# Residue changes in a nanobody against Cyclase

The target is Cyclase, and the parent in each comparison below is the best design so far, beginning with the starting nanobody. Both chains are numbered sequentially along the sequences shown.

Target, Cyclase: MSLETNKELIRRFYTEIDAGNIDALDELVDENYLDHSPAPFPGLEASGREGLKQEFRLFWEATPGTHRIEDQVAEGDKVVTRLLCSGTHTGDLPGIPATGNRMEMTATVIHRIENGRIAEKWSDKDVLAMLQQLGVIPAATR

Starting nanobody: QVQLVESGGGLVQAGGSLRLSCAASGSTISGYVIGWYRQAPGKQRELVAAITSNGRTYYADSVKGRFTLSRDNAKNTVYLQMNSLKPEDTAVYYCNVVVALDYWGQGTQVTVSS

Co-folded model of the target and the binder:
Amino acid sequence: MSLETNKELIRRFYTEIDAGNIDALDELVDENYLDHSPAPFPGLEASGREGLKQEFRLFWEATPGTHRIEDQVAEGDKVVTRLLCSGTHTGDLPGIPATGNRMEMTATVIHRIENGRIAEKWSDKDVLAMLQQLGVIPAATR
Amino acid sequence: QVQLVESGGGLVQAGGSLRLSCAASGSTISGYVIGWYRQAPGKQRELVAAITSNGRTYYADSVKGRFTLSRDNAKNTVYLQMNSLKPEDTAVYYCNVVVALDYWGQGTQVTVSS
């Protein structure tokens, strides 16, 4: 796969999940998908492609929003994407009843592509900012 | 299911230091946000410090500059270094996953004498 084809796969991935088309992941994500940086909520530790679909169904309902791609680079079998994630917390998350708050979180995500599908993920996310915006951690003062 | 055990509390004079440990078993804590909370008699439990998987930290204003939070993922442990302790820091200290607040361990008592 070319580097540009790999980047297009990742762009399509975010377009489909932002549209709520979770079943499109059957075409885009490897069955044995591995996330090295799981969500910071206990009980969201499901594995593989089916685990990823369950995670996105939860977040689609609880925090509808978008993944805006700010930057993309690719080398070898990896694509790195810099994201601005935004949403509104209108449904329940594990341990956090809906707040109605708007949230934004930056993320940098590395995806490994294999056989035309997303196979692995590493990410670094501004989770502290997210939890402050959800009211779970007090807002920064100063 | 991750299990967290607090230790390192004790009696110390004002101005002294203690290091609390939050040791995890049953699962790795490397992906979670871990918080230290404290509860003094007759008061509500409050978050005093939190640390993310990538090392970003939060500190309550009352402890900022005196407490330092760190994590050692190889030991599956989070540490709270408490310096310049004051009598008002006297409390039972708990650690927990920040979004999993239905269960609390026994905590570790910190008593700061004048």
């Amino acid at each position: 796969m070319s580097l540009e084809t790999n980047k297009e796969l990742i762009r399509r991935f975010y377009t489909e999940i932002d549209a709520g088309n979770i079943d499109a992941l059957d075409e885009l994500v490897d069955e044995n998908y591995l996330d090295h940086s799981p969500a910071p909520f206990p009980g969201l530790e499901a594995s593989g492609r089916e685990g990823l679909k369950q995670e996105f169904r939860l977040f689609w309902e609880a925090t509808p929003g978008t993944h805006r791609i700010e930057d993309q680079v690719a080398e070898g079998d990896k694509v790195v994407t810099r994201l601005l994630c935004s949403g509104t917390h209108t449904g329940d998350l594990p341990g956090i009843p809906a707040t109605g708050n708007r949230m934004e979180m930056t993320a940098t995500v590395i995806h490994r592509i294999e056989n035309g599908r997303i196979a692995e993920k590493w990410s670094d996310k501004d989770v502290l900012a997210m939890l402050q915006q959800l009211g779970v951690i007090p807002a920064a003062t100063r | 299911q991750v299990q967290l055990v607090e230790s390192g509390g004790g009696l110390v004079q004002a101005g002294g230091s203690l290091r609390l440990s939050c040791a995890a078993s049953g699962s790795t804590i490397s992906g979670y946000v871990i918080g230290w909370y404290r509860q003094a008699p007759g008061k509500q439990r409050e978050l005093v410090a939190a640390i993310t998987s990538n090392g970003r930290t939060y500190y309550a204003d009352s402890v900022k500059g005196r407490f330092t939070l760190s994590r050692d993922n190889a030991k599956n442990t989070v540490y709270l270094q408490m310096n310049s302790l004051k009598p008002e820091d006297t409390a039972v200290y708990y650690c927990n996953v920040v979004v999993a607040l239905d269960y609390w361990g026994q905590g570790t008592q910190v008593t700061v004498s004048s």

Every structure described here, and every gain, loss or null effect, is a computational estimate and not a measurement.

## Thr52→Glu

Thr52 lies in CDR2 of the binder, where it packs on Leu128 of the target. The change replaces a small polar side chain with a longer, negatively charged one. Scoring of Thr52→Glu against the target places it above the parent, a plain predicted gain, and the mutant becomes the new parent. Glu52 packs on Val127 and Leu128 but sits close to Asp126, a like charge. Elsewhere, the binder's Arg56 gains a salt bridge with Asp124 and a hydrogen bond to the backbone of Lys125, Val99 reaches Leu131, Tyr32 loses a hydrogen bond to Glu45, and Val98 loses its packing on Val136. A plausible reason for the gain is that the negative charge of Glu52 helps to steady the positively charged Arg56.

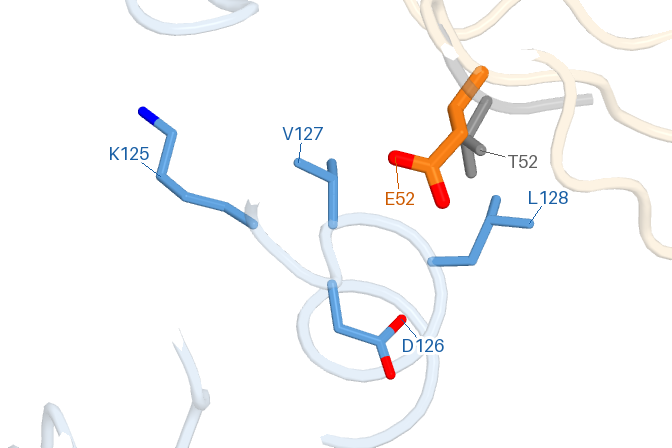
Close-up of Thr52→Glu, with the old side chain in gray, the new one in orange, and target residues Lys125, Asp126, Val127 and Leu128 in blue. The close-ups each come from a single predicted structure, whose polar contacts are dashed; some don't hold up in repeat predictions, and the text doesn't count them.

## Ala50→Ile, Arg56→Phe and Val99→Trp

This mutant carries three changes. Ala50, in CDR2, only grazes Leu128 and Ile137. Arg56, also in CDR2, holds Asp124 by a salt bridge and the backbone of Lys125 by a hydrogen bond. Val99, in CDR3, packs on Phe41, Ile96 and Leu131. Relative to the parent, the three changes together make the predicted interaction with the target much weaker, and the parent stays. The model gives no reliable placement for the new side chains, so their contacts cannot be described. Added bulk at two positions and the loss of a positive charge at the third may each contribute, but the mutant does not separate them.

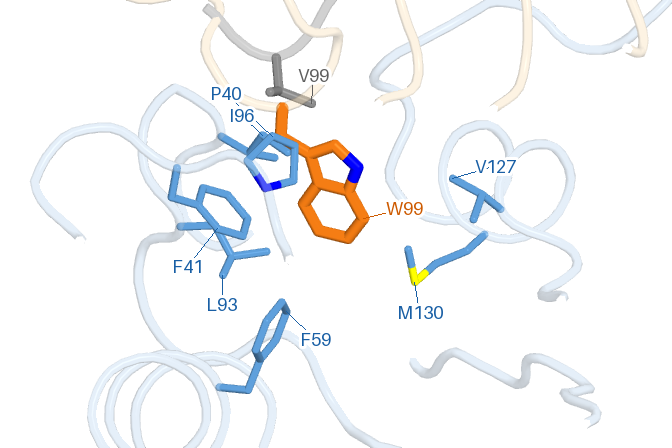
Close-up of Val99→Trp, with target residues Pro40, Phe41, Phe59, Leu93, Ile96, Val127 and Met130.

## Tyr32→Leu

Tyr32, in CDR1, packs on Pro40 and Pro42 in a loop of the target. The change removes the aromatic ring but keeps a nonpolar side chain. Upon Tyr32→Leu, the complex with the target is predicted to form about as readily as with the parent, which is retained. Leu32 still packs on Pro40 but no longer on Pro42, and the binder's Asp61 loses its packing on Thr141. The nonpolar contact kept with Pro40 may be enough to preserve the predicted affinity.

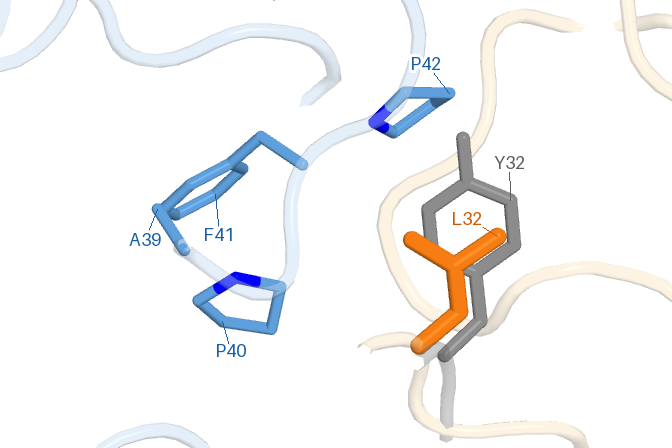
Close-up of Tyr32→Leu, with target residues Ala39, Pro40, Phe41 and Pro42.

## Tyr32→Phe

The same Tyr32 is changed again, this time losing only its hydroxyl group; the ring that packs on Pro40 and Pro42 remains. The Tyr32→Phe mutant should bind the target about as the parent does, and it is not carried forward. Phe32 packs on the same two prolines. Since the hydroxyl has no listed contact with the target in the parent, its removal would be expected to cost little.

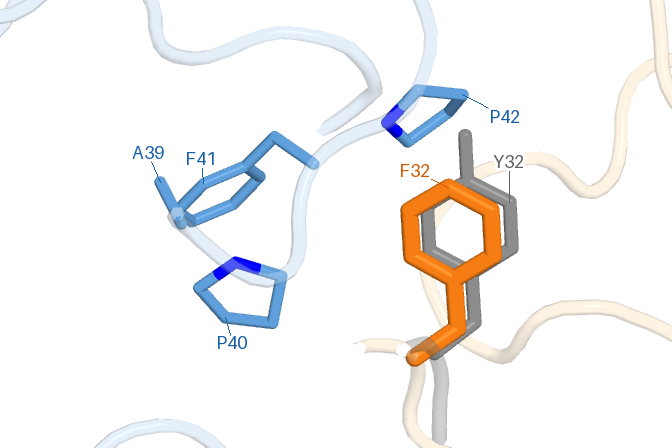
Close-up of Tyr32→Phe, with target residues Ala39, Pro40, Phe41 and Pro42.

## Ser30→Arg

Ser30, in CDR1, makes no steady contact with the target. The change introduces a long, positively charged side chain. The predicted affinity of the Ser30→Arg mutant for the target is higher than that of the parent, by a plain margin, and the mutant becomes the new parent. Arg30 forms a hydrogen bond to the backbone of His36, while Asp61 loses its packing on Thr141. The likely benefit is reach: the longer polar side chain makes a contact that serine does not.

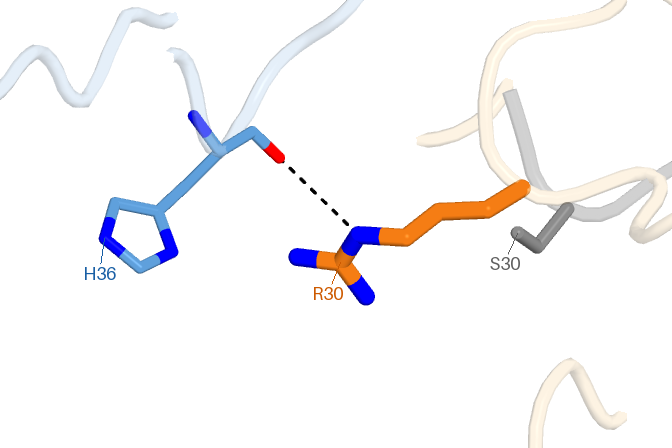
Close-up of Ser30→Arg, with target residue His36.

## Arg56→Val

Arg56 forms a salt bridge with Asp124 and a hydrogen bond to the backbone of Lys125, and packs on Asp126. The change substitutes a short, uncharged side chain. With Arg56→Val, the binder's predicted hold on the target is far looser, and the parent stays. Val56 packs on Leu128 but makes none of the polar contacts. The probable reason is the loss of a positive charge beside two acidic residues of the target.

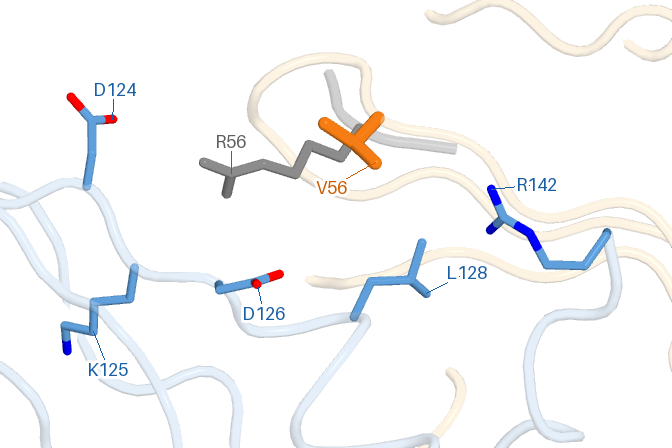
Close-up of Arg56→Val, with target residues Asp124, Lys125, Asp126, Leu128 and Arg142.

## Gly31→Ile, Glu52→Thr and Val99→Thr

Three changes are again combined. Gly31, in CDR1, lies lightly against Pro38, Ala39 and Pro40. Glu52 packs on Leu128 and forms hydrogen bonds to the backbone of Val127 and Leu128, though it is near the like charge of Asp126. Val99 packs on Phe41, Ile96 and Leu131. Scoring of this mutant against the target places it below the parent, a plain predicted loss, and the parent is kept. Ile31 packs on Pro38, Thr52 on Leu128, and Thr99 on Phe41 alone, with a hydrogen bond to the backbone of Pro40. Val98 exchanges Ile137 for Val136, and Arg56 loses its salt bridge with Asp124 and its hydrogen bond to Lys125. Those lost polar contacts may explain the decline, but the mutant does not show which change is responsible.

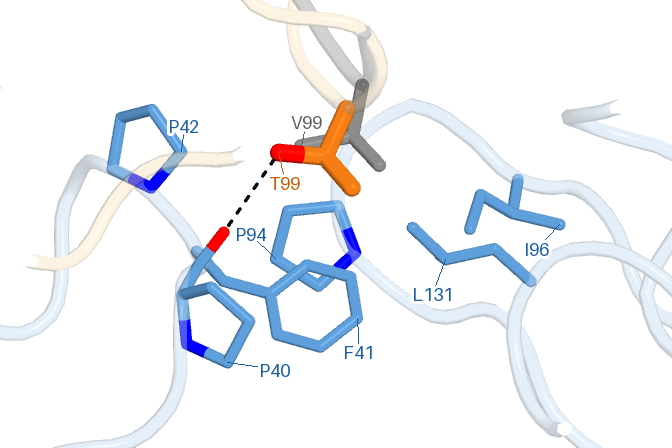
Close-up of Val99→Thr, with target residues Pro40, Phe41, Pro42, Pro94, Ile96 and Leu131.

## Gly31→Lys

Gly31 has no side chain with which to extend its light contact with Pro38, Ala39 and Pro40. The change supplies a long, positively charged one. Relative to the parent, Gly31→Lys makes the predicted interaction with the target plainly stronger, and the mutant becomes the new parent. Lys31 packs on Pro38 and forms a hydrogen bond to the backbone of Phe41. Arg56 gains packing on Leu128, whereas Glu52 loses its hydrogen bond to the backbone of Val127. The gain plausibly comes from a side chain that offers both nonpolar length and a polar end.

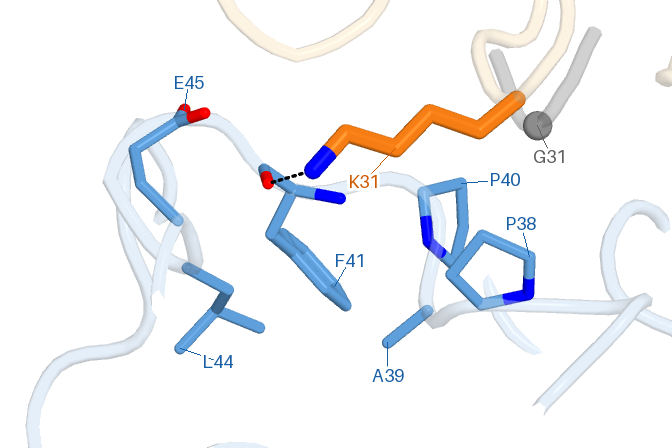
Close-up of Gly31→Lys, with target residues Pro38, Ala39, Pro40, Phe41, Leu44 and Glu45.

## Glu52→Thr

Glu52 packs on Leu128 and remains close to Asp126. This single change restores the threonine of the starting design. Upon Glu52→Thr, the complex with the target is predicted to form less readily, by a plain margin, and the parent stays. Thr52 still packs on Leu128 and Val98 gains Val136, but Arg56 loses its salt bridge with Asp124, its hydrogen bond to the backbone of Lys125 and its packing on Leu128. This again suggests that a negative charge at position 52 supports Arg56.

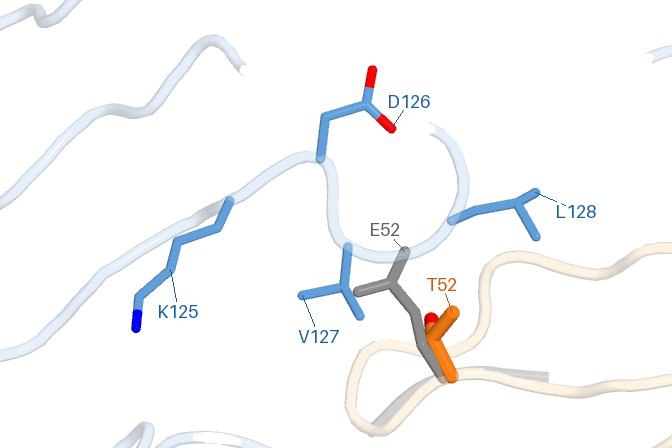
Close-up of Glu52→Thr, with target residues Lys125, Asp126, Val127 and Leu128.

## Asn54→Met

Asn54, in CDR2, forms a hydrogen bond with Asp124. The change replaces it with a nonpolar side chain of greater length. The Asn54→Met mutant should bind the target about as the parent does, and the parent is retained. Met54 makes no steady contact with the target, and Glu52 is no longer close to Asp126. The contacts alone do not settle why the lost hydrogen bond carries no clear predicted cost.

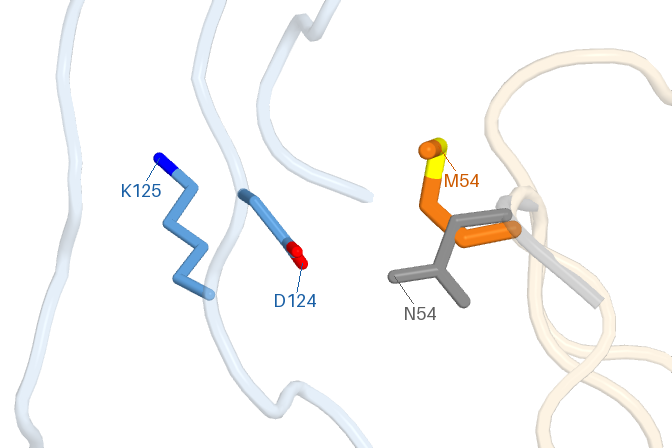
Close-up of Asn54→Met, with target residues Asp124 and Lys125.

## Asn54→Tyr, Arg56→Asn and Tyr58→Asn

Three CDR2 residues change together. Asn54 is hydrogen-bonded to Asp124. Arg56 forms a salt bridge with Asp124 and a hydrogen bond to the backbone of Lys125, and packs on Asp126 and Leu128. Tyr58 packs on Ile137 and Pro138. The predicted affinity of this mutant for the target is far lower than that of the parent, which stays. Tyr54 forms a hydrogen bond with Ser37, but Asn56 merely grazes Leu128, and Asn58 has only light contact with Leu128, Gln132, Ile137 and Pro138. Val98 gains Val136, and Glu52 moves away from Asp126. The loss of the charge at position 56 probably matters, as Arg56→Val suggests; the share due to the other two changes is unresolved.

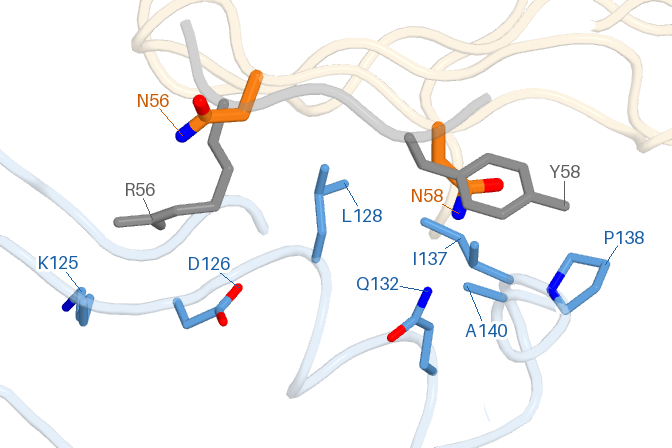
Close-up of Tyr58→Asn and Arg56→Asn, with target residues Lys125, Asp126, Leu128, Gln132, Ile137, Pro138 and Ala140.

## Ala50→Phe

Ala50 has only a light contact with Ile137. The change places a large aromatic side chain at this position. With Ala50→Phe, the binder's predicted hold on the target is far looser, and the parent stays. Phe50 packs on Leu128 and Ile137, yet Glu52 loses its packing on Leu128 and its proximity to Asp126, and Asn54 loses its hydrogen bond with Asp124. The likely reason is size: the ring gains contacts of its own while disturbing those of its neighbors.

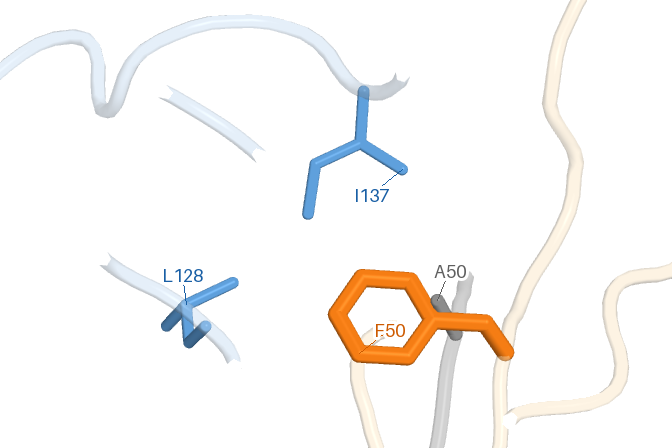
Close-up of Ala50→Phe, with target residues Leu128 and Ile137.

## Ala50→Asp

Ala50, lightly touching Ile137, is now replaced by a small but negatively charged residue. Scoring of Ala50→Asp against the target places it far below the parent, which is retained. No trustworthy placement of Asp50 is available, so its contacts remain unknown. A charge facing a nonpolar part of the target is a reasonable, though untested, explanation.

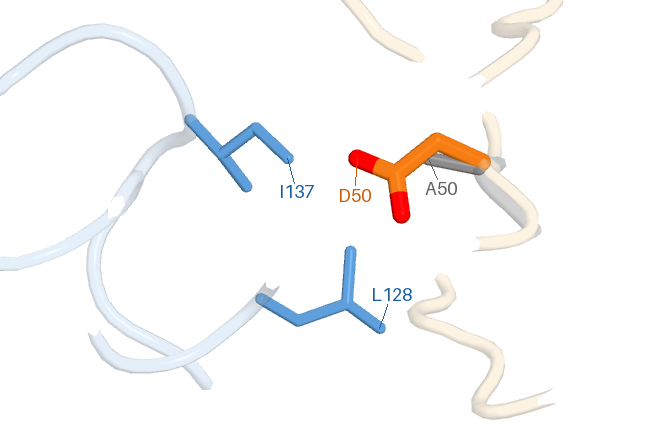
Close-up of Ala50→Asp, with the variant laid onto the earlier design's pose and target residues Leu128 and Ile137 shown.

## Tyr58→Trp, Ala100→Lys and Leu101→Pro

Tyr58 packs on Ile137 and Pro138. Ala100 and Leu101, both in CDR3, make no steady contact with the target. Relative to the parent, the three changes together make the predicted interaction with the target plainly stronger, and the mutant becomes the new parent. Trp58 keeps the packing on Ile137 and Pro138 and adds a hydrogen bond to the backbone of Pro138. Lys100 packs on Pro42 and Gly95, Pro101 remains without a steady contact, and Val99 gains Leu131. The new contacts of Trp58 and Lys100 are both plausible sources of the gain, but the changes are not tested apart.

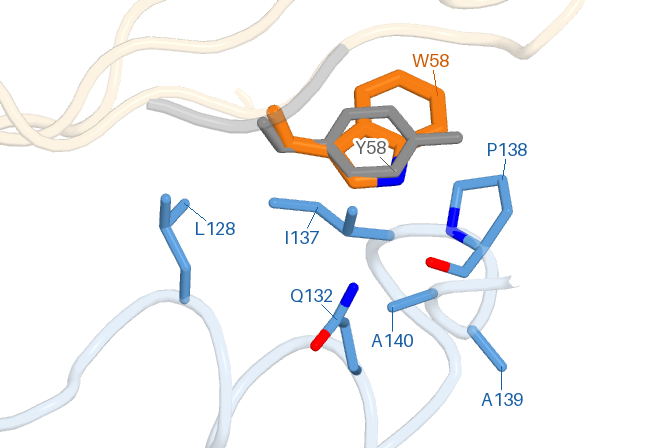
Close-up of Tyr58→Trp, with target residues Leu128, Gln132, Ile137, Pro138, Ala139 and Ala140.

## Tyr32→Ile

Tyr32 still packs on Pro40 and Pro42. The change substitutes a branched, nonpolar side chain. Upon Tyr32→Ile, the complex with the target is predicted to form far less readily, and the parent stays. Ile32 makes no steady contact with the target, and both Arg30 and Lys31 lose their hydrogen bonds, to the backbone of His36 and Phe41 respectively. Unlike leucine and phenylalanine, isoleucine does not keep the contact with Pro40, which may be why it fares so differently.

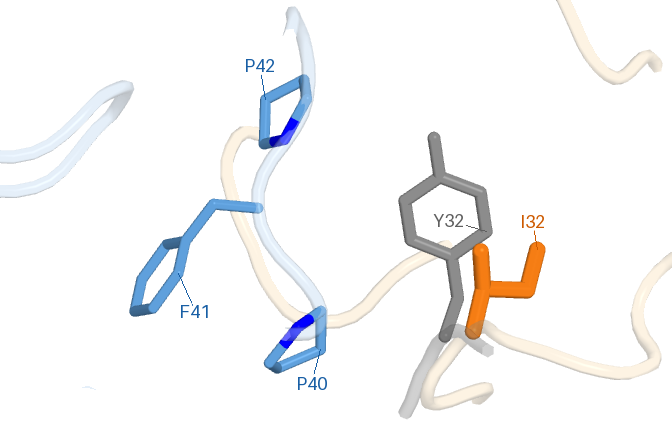
Close-up of Tyr32→Ile, with target residues Pro40, Phe41 and Pro42.

## The final design

The overall best is the mutant that combines Thr52→Glu, Ser30→Arg, Gly31→Lys, Tyr58→Trp, Ala100→Lys and Leu101→Pro. It is predicted to bind far better than the starting nanobody, and its modelled interface is confident.

Final nanobody: QVQLVESGGGLVQAGGSLRLSCAASGSTIRKYVIGWYRQAPGKQRELVAAIESNGRTWYADSVKGRFTLSRDNAKNTVYLQMNSLKPEDTAVYYCNVVVKPDYWGQGTQVTVSS

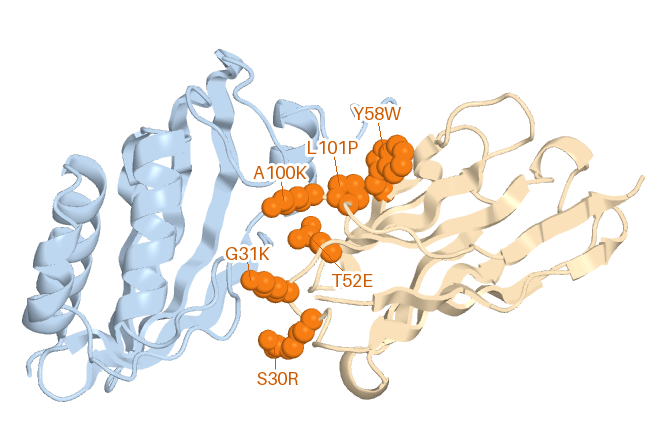
The whole final complex, with the target in pale blue, the binder in pale orange, and the side chains that differ from the start as orange spheres.

## What this target wants from a binder

The predictions favor a positive charge at binder position 56, facing Asp124 and Asp126 of the target. Valine there is far worse, and asparagine fails as part of a combination. Glutamate at position 52 is preferred to threonine, seemingly because it supports Arg56. Position 50 is best left small and uncharged: phenylalanine and aspartate are each far worse, and isoleucine appears only in a failed combination.

Along the target's proline-rich loop, the predictions favor long, polar-ended side chains at positions 30 and 31, where arginine and lysine reach the backbone of His36 and Phe41. Position 32 needs a side chain that stays on Pro40; tyrosine, phenylalanine and leucine do so, whereas isoleucine should be avoided.

Other preferences are less certain. A large aromatic residue at position 58 suits Ile137 and Pro138, but both of its replacements were tested alongside other changes. The same doubt applies to lysine at position 100 and to keeping valine at position 99, where it packs on Phe41, Ile96 and Leu131. Position 54 appears tolerant, since methionine costs nothing clear despite the lost hydrogen bond.